Student: Which surface does this nanobody cover on its target, the addiction module toxin RelE from the Microgenomates group?

The target sequence is MFKYEFTSKSLKQLRKLDRNIQFKIINKLDEICSHEKLSANANIEHLTNFKIGEYRTRIGNYRIIFDLENDTLVILKVGHRKDVYK

The starting nanobody is DVQLVESGGGLVQAGGSLGLSCAASGTSGSTYLMGWYRQAPGKQREMVATSLDDGDTNYADSAKGRFTISRDNAKNTVYLQMNSLKPEDTAVYYCNYLEERGGTSLKTYWGQGTQVTVSS

Co-folded model of the target and the binder:
């Protein structure tokens, strides 16, 4: 099973989102972390340009960008697709 | 370190009620989210109910109208009142806490689980 952590930046981003979106992001991360392997999650993309992070997953118009460090997803960015890549 | 202990599970007839509780020790006093998840044999763990630190709550569709989450921040305890239980509610129920660490990161903690069995 995996764990996850938010950085100070991504936590601030999370807290700015509407409460419903905060719940959806947390539920998505808990779902991803309940699998033995990240590859079991069809909605995770390995990013080819690592400028913003190693992996991306999405919930509607929202994105979660993270690195994998051992068994921990380090959440680097969360936000609306129009904002998260800036 | 944060330790979570669930209690209140057991065997109950369909239509019955159970109250679960989960007490935390070693917390910083800043808990972003408290929640309940469940896992039935051969299935993925699923969210049942979660509560943010401002009192907002979220429920799975299967729990709405039957289950109620509440939290007592003074006791670092989260509760799940389960009414109108069905055999499909049979699962191990886990509590989940997301703790802020000095306001700079957010870490997850899980309990060991408590069995809920609903007989027809």
């Amino acid at each position: 099973m995996f764990k996850y952590e938010f950085t100070s930046k991504s936590l601030k981003q999370l807290r700015k989102l509407d409460r419903n979106i905060q719940f959806k992001i947390i539920n998505k991360l808990d779902e991803i972390c309940s699998h033995e392997k990240l590859s079991a999650n069809a909605n995770i993309e390995h990013l080819t340009n690592f400028k913003i992070g190693e992996y991306r997953t999405r919930i509607g118009n929202y994105r979660i960008i993270f690195d994998l460090e051992n068994d921990t997803l380090v959440i680097l960015k969360v936000g609306h697709r129009k904002d998260v890549y800036k | 370190d944060v330790q979570l202990v669930e209690s209140g599970g057991g065997l109950v007839q369909a239509g019955g009620s159970l109250g679960l509780s989960c007490a935390a020790s070693g917390t910083s006093g800043s808990t972003y989210l408290m929640g309940w998840y469940r896992q039935a044999p051969g299935k993925q763990r699923e969210m049942v109910a979660t509560s943010l630190d401002d009192g907002d709550t979220n429920y799975a569709d299967s729990a709405k109208g039957r289950f109620t989450i509440s939290r007592d921040n003074a006791k670092n305890t989260v509760y799940l009142q389960m009414n109108s239980l069905k055999p499909e509610d049979t699962a191990v129920y886990y509590c989940n806490y997301l703790e802020e660490r000095g306001g700079t990161s957010l870490k997850t903690y899980w309990g060991q689980g408590t069995q809920v069995t609903v007989s027809s």

Tutor: It covers a strand and the helices beside it. The target's Y4, F6, L11, L14, F23 and I26 offer nonpolar surface, with the charged R15, R19 and D30 nearby. Numbering runs sequentially along each chain and follows no antibody scheme. All structures and binding effects here are computed, not measured, and may be mistaken.

Student: In the binder's CDR3, E100 touches the target's L11 and forms a salt bridge with R15. What does E100→D do?

Tutor: It outperforms the start in silico and becomes the best design so far. Aspartate gives up L11 but keeps the salt bridge. The binder also gains a hydrogen bond from its G103 backbone to the target's S8, and its W110 meets the target's D30. The shorter acid may let the loop settle better.

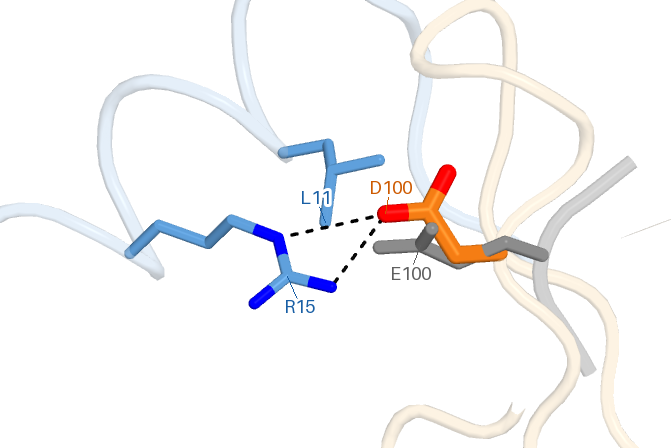
Binder edit E100→D near the target's L11 and R15, with the old side chain gray, the new one orange and target residues blue. Only one of the repeated predictions is pictured each time, with dashes for its possible hydrogen bonds; the description keeps to bonds found in a majority of the models.

Student: L98, also in CDR3, rests against the target's Y4 and I26. What about L98→V?

Tutor: It comes out far behind in the prediction. Valine hardly reaches either residue, and the bond from the binder's G103 to the target's S8 disappears. It is probably too short to fill this nonpolar space.

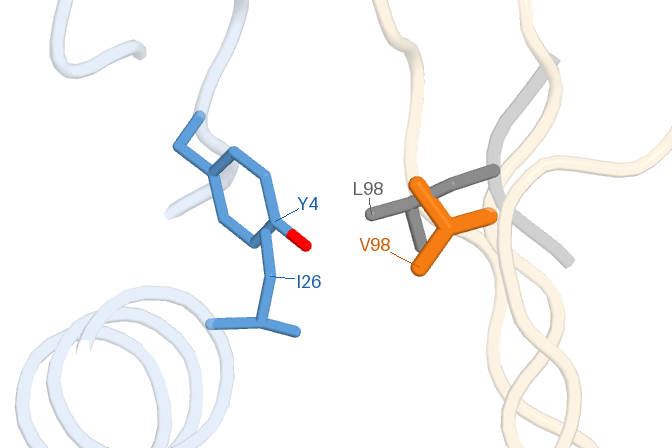
Binder edit L98→V with the target's Y4 and I26.

Student: T57 in CDR2 only grazes the target's F23. How does T57→I fare?

Tutor: It is predicted to be tolerated, with no real gain, so T57 stays. Isoleucine also just brushes F23. Elsewhere, the binder's K107 pairs with the target's E5 and its Q44 leaves the target's H35, to little net effect.

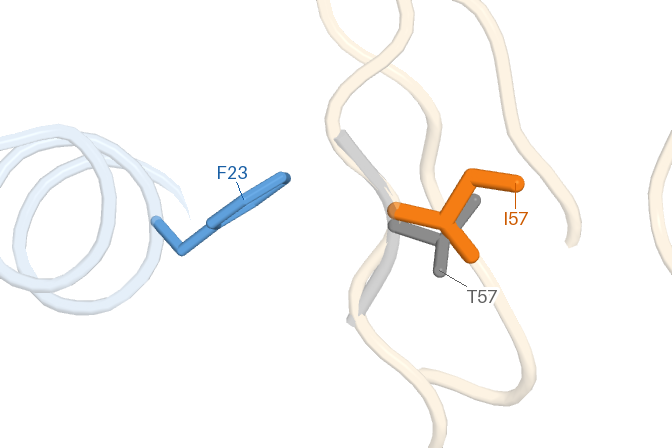
Binder edit T57→I with the target's F23.

Student: T108 in CDR3 lies against the target's Y4 and hydrogen-bonds to its backbone. And T108→N?

Tutor: The prediction is about level, and the edit is not kept. Asparagine preserves both interactions, while the binder's S105 picks up the target's E5. Either small polar side chain seems to serve.

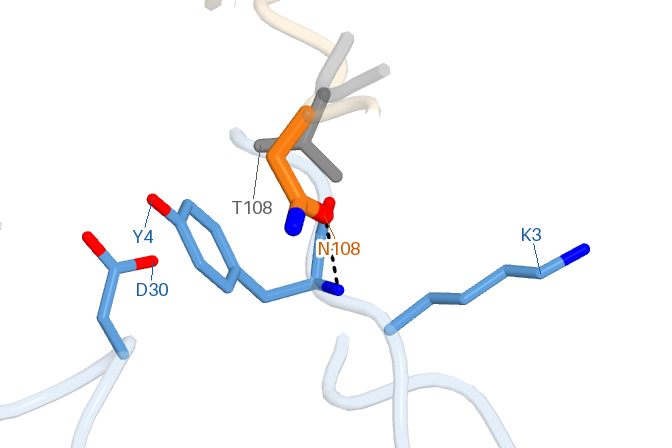
Binder edit T108→N with the target's K3, Y4 and D30.

Student: In CDR2, D54 forms a salt bridge with the target's R19, and N58 touches F23. What happens with D54→E and N58→D together?

Tutor: The pair is predicted to be severely damaging. No reliable binding arrangement emerges, so there are no new contacts to read. A longer acid might fit R19 poorly, or a charge might be unwelcome beside F23, but the effects cannot be separated.

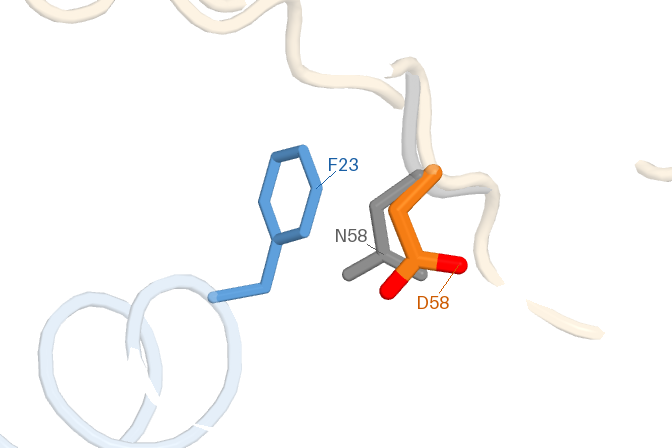
Binder edit N58→D, laid onto the earlier design's pose, with the target's F23.

Student: L52 in CDR2 sits against the target's R19 and F23. What does L52→N do?

Tutor: It underperforms badly in silico, and the binder cannot be placed with confidence. Leucine can cover an aromatic ring and the carbon stretch of an arginine, which a polar amide probably does poorly.

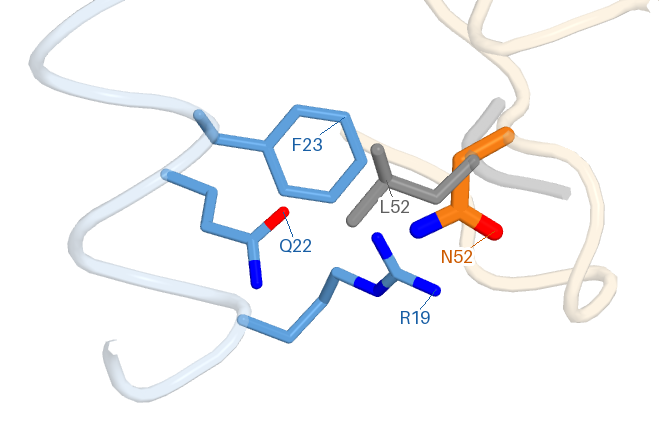
Binder edit L52→N with the target's R19, Q22 and F23.

Student: Suppose T57→F, at the fringe of the target's F23, comes with T108→R, where threonine bonds to the backbone of the target's Y4.

Tutor: That is predicted to impair binding greatly. F57 scarcely meets F23. R108 gains a salt bridge with the target's D30 but loses the Y4 hydrogen bond. The binder's G103 and L106 also lose their backbone bonds to the target's S8 and F6, and its W110 leaves D30. Arginine may pull CDR3 off the strand, though neither edit is isolated.

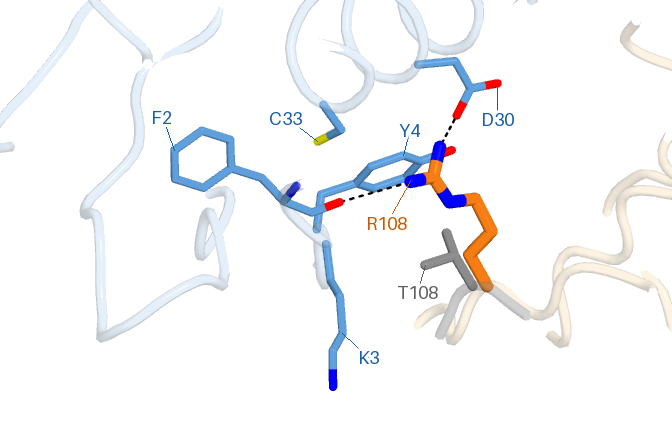
Binder edit T108→R with the target's F2, K3, Y4, D30 and C33.

Student: Y32 in CDR1 contacts the target's L14, R15 and I26 and hydrogen-bonds to Q22. How about Y32→K?

Tutor: It comes out far behind, with no trustworthy complex predicted. Lysine lacks the broad ring and would bring a positive charge near R15, both plausible costs.

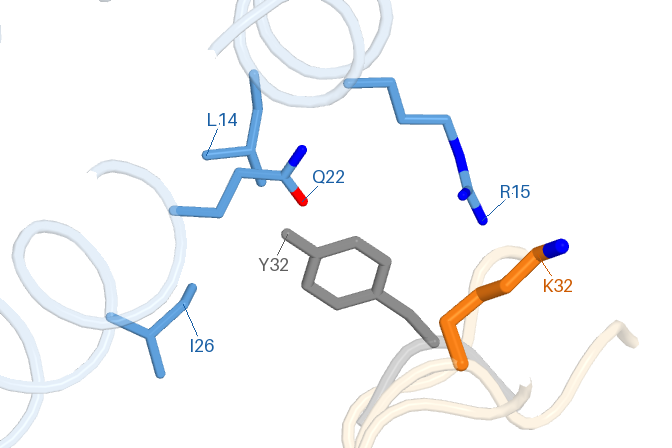
Binder edit Y32→K, laid onto the earlier design's pose, with the target's L14, R15, Q22 and I26.

Student: What if Y32→T replaces that same ring, along with S105→V in CDR3, where serine makes only glancing contact with the target's F6 and L11?

Tutor: This design underperforms by a wide margin in silico, and its placement is uncertain. Threonine has a hydroxyl but is probably too small to span the tyrosine's site. The valine's share is unknown.

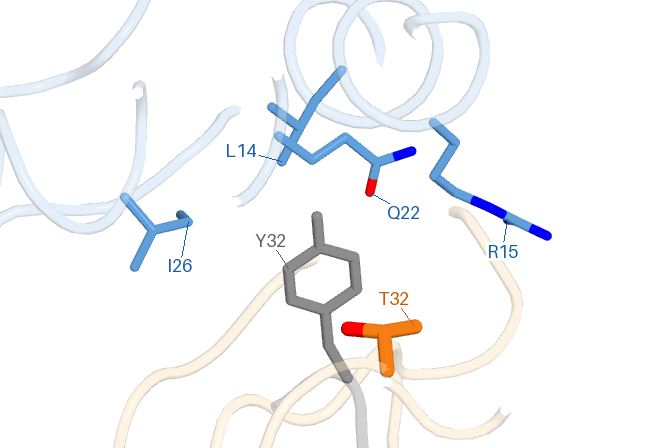
Binder edit Y32→T with the target's L14, R15, Q22 and I26.

Student: And Y32→F, which removes just the hydroxyl that bonds to the target's Q22?

Tutor: It is predicted to impair binding, though less than the other designs edited here. Phenylalanine keeps the target's L14, R15 and I26 and adds L11, but the Q22 bond is gone. This suggests that both ring and hydroxyl contribute, and Y32 stays.

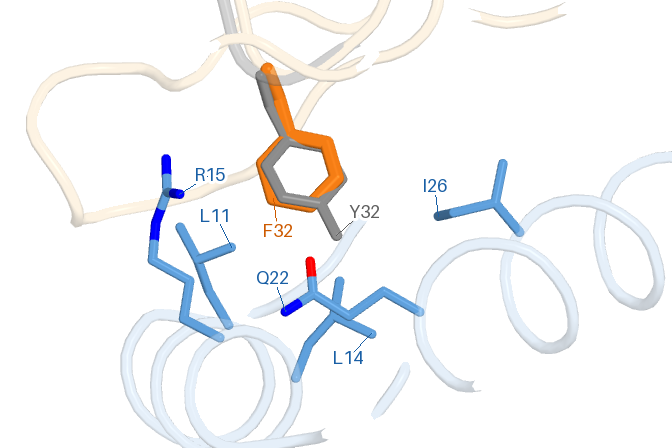
Binder edit Y32→F with the target's L11, L14, R15, Q22 and I26.

Student: The binder's L52 covers the target's R19 and F23, and its D100 pairs with R15. What follows from L52→I with D100→S?

Tutor: Together they are predicted to be very damaging. Isoleucine retains both neighbours, but serine loses the salt bridge and only skims the target's L11. The binder's G103 lets go of the target's S8, while its D53 gains a salt bridge with R19. The lost charge is a likely cause, though isoleucine's different branching could matter too.

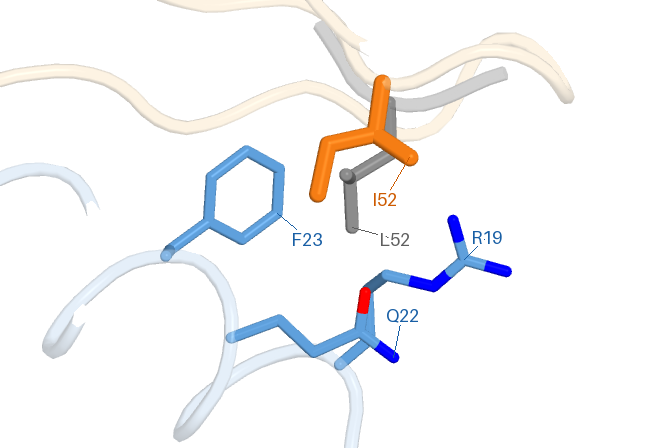
Binder edit L52→I with the target's R19, Q22 and F23.

Student: Back at the binder's T57, on the edge of the target's F23, what does T57→V do?

Tutor: It neither outperforms nor underperforms in silico and is not adopted. Valine remains at the margin of F23, so exchanging a hydroxyl for a methyl probably has little to act on.

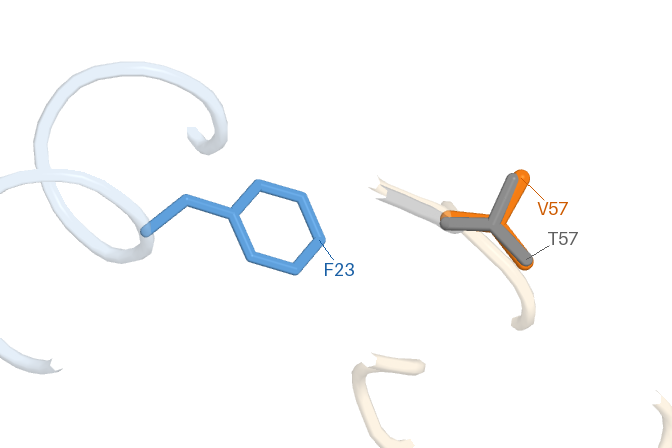
Binder edit T57→V with the target's F23.

Student: L33 in CDR1 nestles against the target's F23 and I26. How does L33→K fare?

Tutor: The prediction puts it far behind. Lysine keeps I26 and forms a salt bridge with the target's D30, but leaves F23. The binder's Y32 loses the target's L14 and I26, and its L52 loses R19. New contacts appear at the target's M1 and Y4 backbone, so the binder seems to shift at the expense of its nonpolar core.

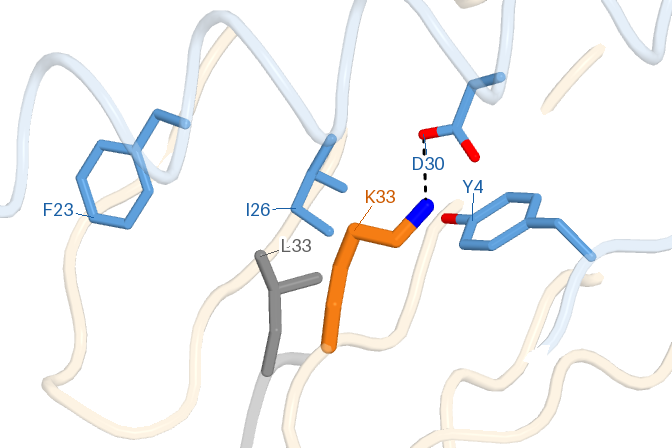
Binder edit L33→K with the target's Y4, F23, I26 and D30.

Student: Take D54→T, at the salt bridge to the target's R19, together with L98→F, where leucine meets the target's Y4 and I26.

Tutor: The combination underperforms in silico. Threonine holds R19 through a hydrogen bond instead of a salt bridge, and phenylalanine still contacts Y4 and I26. The missing charge or the bulkier ring could be responsible.

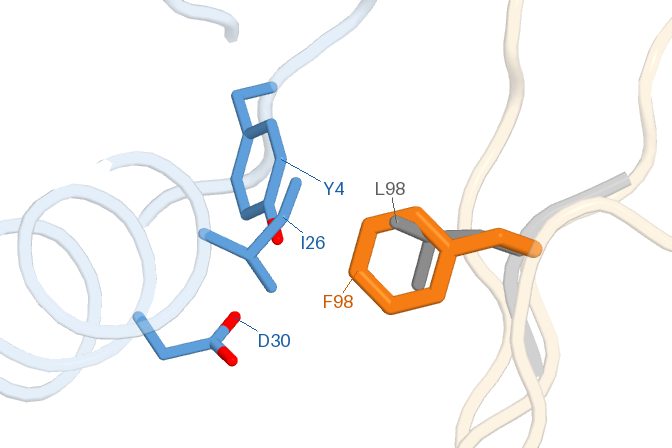
Binder edit L98→F with the target's Y4, I26 and D30.

Student: In the best design so far, D56 in CDR2 touches the target's F23. L106 in CDR3 contacts the target's F6 and L11 and bonds backbone to backbone with F6. What about D56→E plus L106→R?

Tutor: Binding is predicted to be heavily impaired. E56 adds the target's R19, and R106 keeps leucine's contacts and adds S8. However, the binder's Y32 and L98 lose the target's I26 while gaining L11 and F6 respectively, and its L52 loses R19. A charge on the nonpolar patch may displace the binder, but glutamate could contribute.

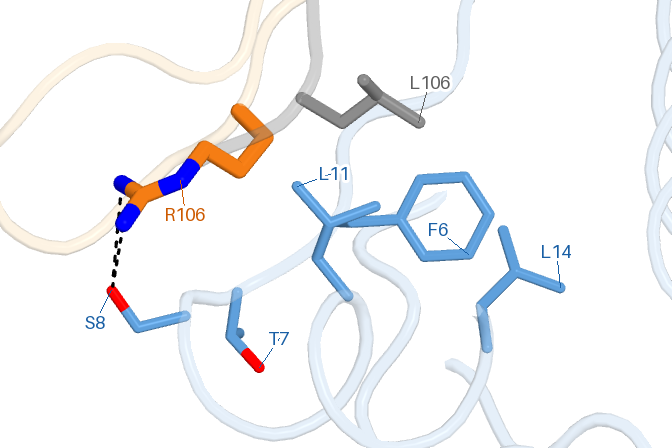
Binder edit L106→R with the target's F6, T7, S8, L11 and L14.

Student: What about D56→S, again beside the target's F23, with N96→H in CDR3, where asparagine hardly reaches the target's D30?

Tutor: This pair comes out ahead in the prediction and joins D100 in the best design so far. Serine keeps F23, while histidine lies against D30 and hydrogen-bonds to it. The binder's K107 gains a salt bridge with the target's E5, and its Q44 leaves H35. Histidine's reach may help, as may removing a charge beside the aromatic ring, but neither edit can take sole credit.

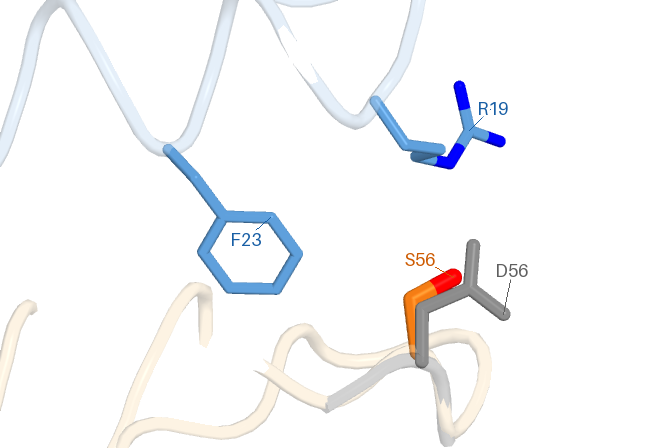
Binder edit D56→S with the target's R19 and F23.

Student: With serine next door, what does T57→I do, where threonine just skirts the target's F23?

Tutor: It is predicted to be tolerated without advantage, so threonine remains. The binder's S56 now touches the target's R19, but isoleucine stays peripheral to F23, as before.

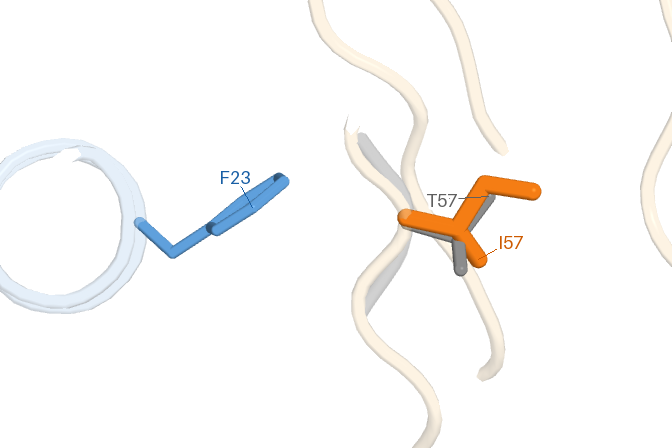
Binder edit T57→I with the target's F23.

Student: T104 in CDR3 makes a backbone-to-backbone hydrogen bond with the target's S8. And T104→I?

Tutor: It comes out about even in the prediction and is left aside. The bond survives, presumably because it does not involve the side chain.

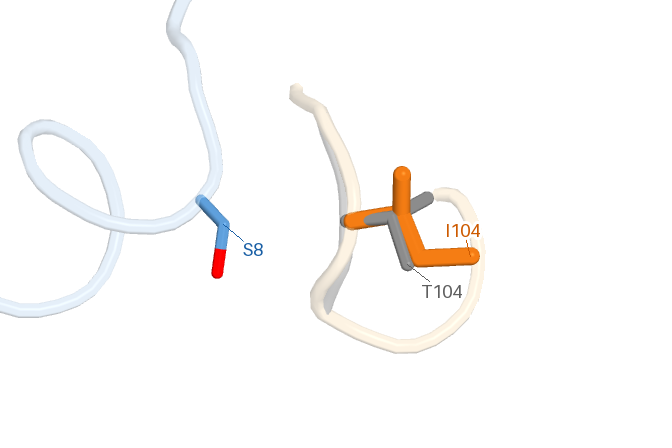
Binder edit T104→I with the target's S8.

Student: The binder's N58 touches the target's F23, and its L98 touches Y4 and I26. How do N58→S and L98→E fare together?

Tutor: They are predicted to be highly damaging. Serine keeps F23. Glutamate hydrogen-bonds to Y4 but loses I26 and sits near the target's D30, another negative charge. Contacts from the binder's L33 to F23, H96 to D30 and G103 to S8 also drop away. Repulsion and lost nonpolar contact are likely reasons, although serine's part is not isolated.

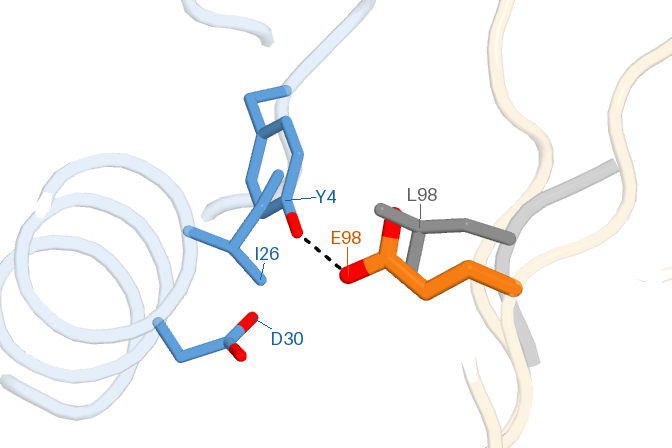
Binder edit L98→E with the target's Y4, I26 and D30.

Student: Which design is best overall?

Tutor: The one carrying E100→D, D56→S and N96→H. It far outperforms the start in silico, and its interface is predicted with confidence.

Its sequence is DVQLVESGGGLVQAGGSLGLSCAASGTSGSTYLMGWYRQAPGKQREMVATSLDDGSTNYADSAKGRFTISRDNAKNTVYLQMNSLKPEDTAVYYCHYLEDRGGTSLKTYWGQGTQVTVSS

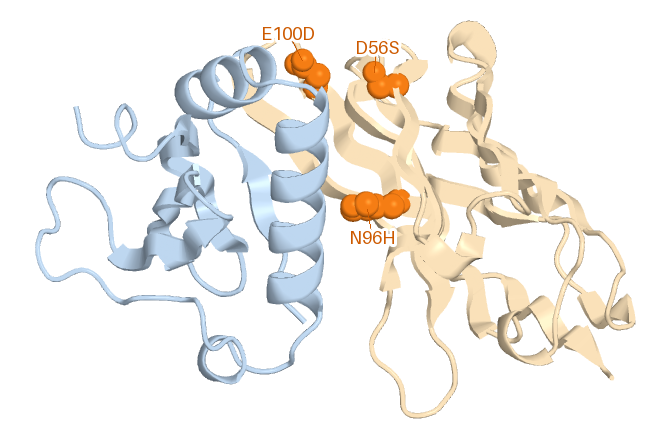
The whole final complex, with the target pale blue, the binder pale orange and side chains that differ from the start as orange spheres.

Student: So what does this target want from a binder?

Tutor: The predictions favor a nonpolar core: binder leucines at 33, 52 and 98 against the target's F23, I26 and Y4, and tyrosine at 32, whose ring covers L14 and I26 while its hydroxyl reaches Q22. Around that core, the best design sets aspartates at binder positions 53, 54 and 100 against the target's R15 and R19. Histidine at 96, near the target's D30, is favored together with serine at 56.

CDR3 appears to need its backbone bonds to the target's F6 and S8, with leucine at 106 and a small polar residue at 108. Binder position 57 accepts valine or isoleucine, and 104 accepts isoleucine, without predicted gain.

The predictions argue against shortening the binder's L98, replacing its Y32, or putting polar or charged side chains in place of the core leucines. Even a new salt bridge to the target's D30 is not predicted to pay when the surrounding contacts are disrupted.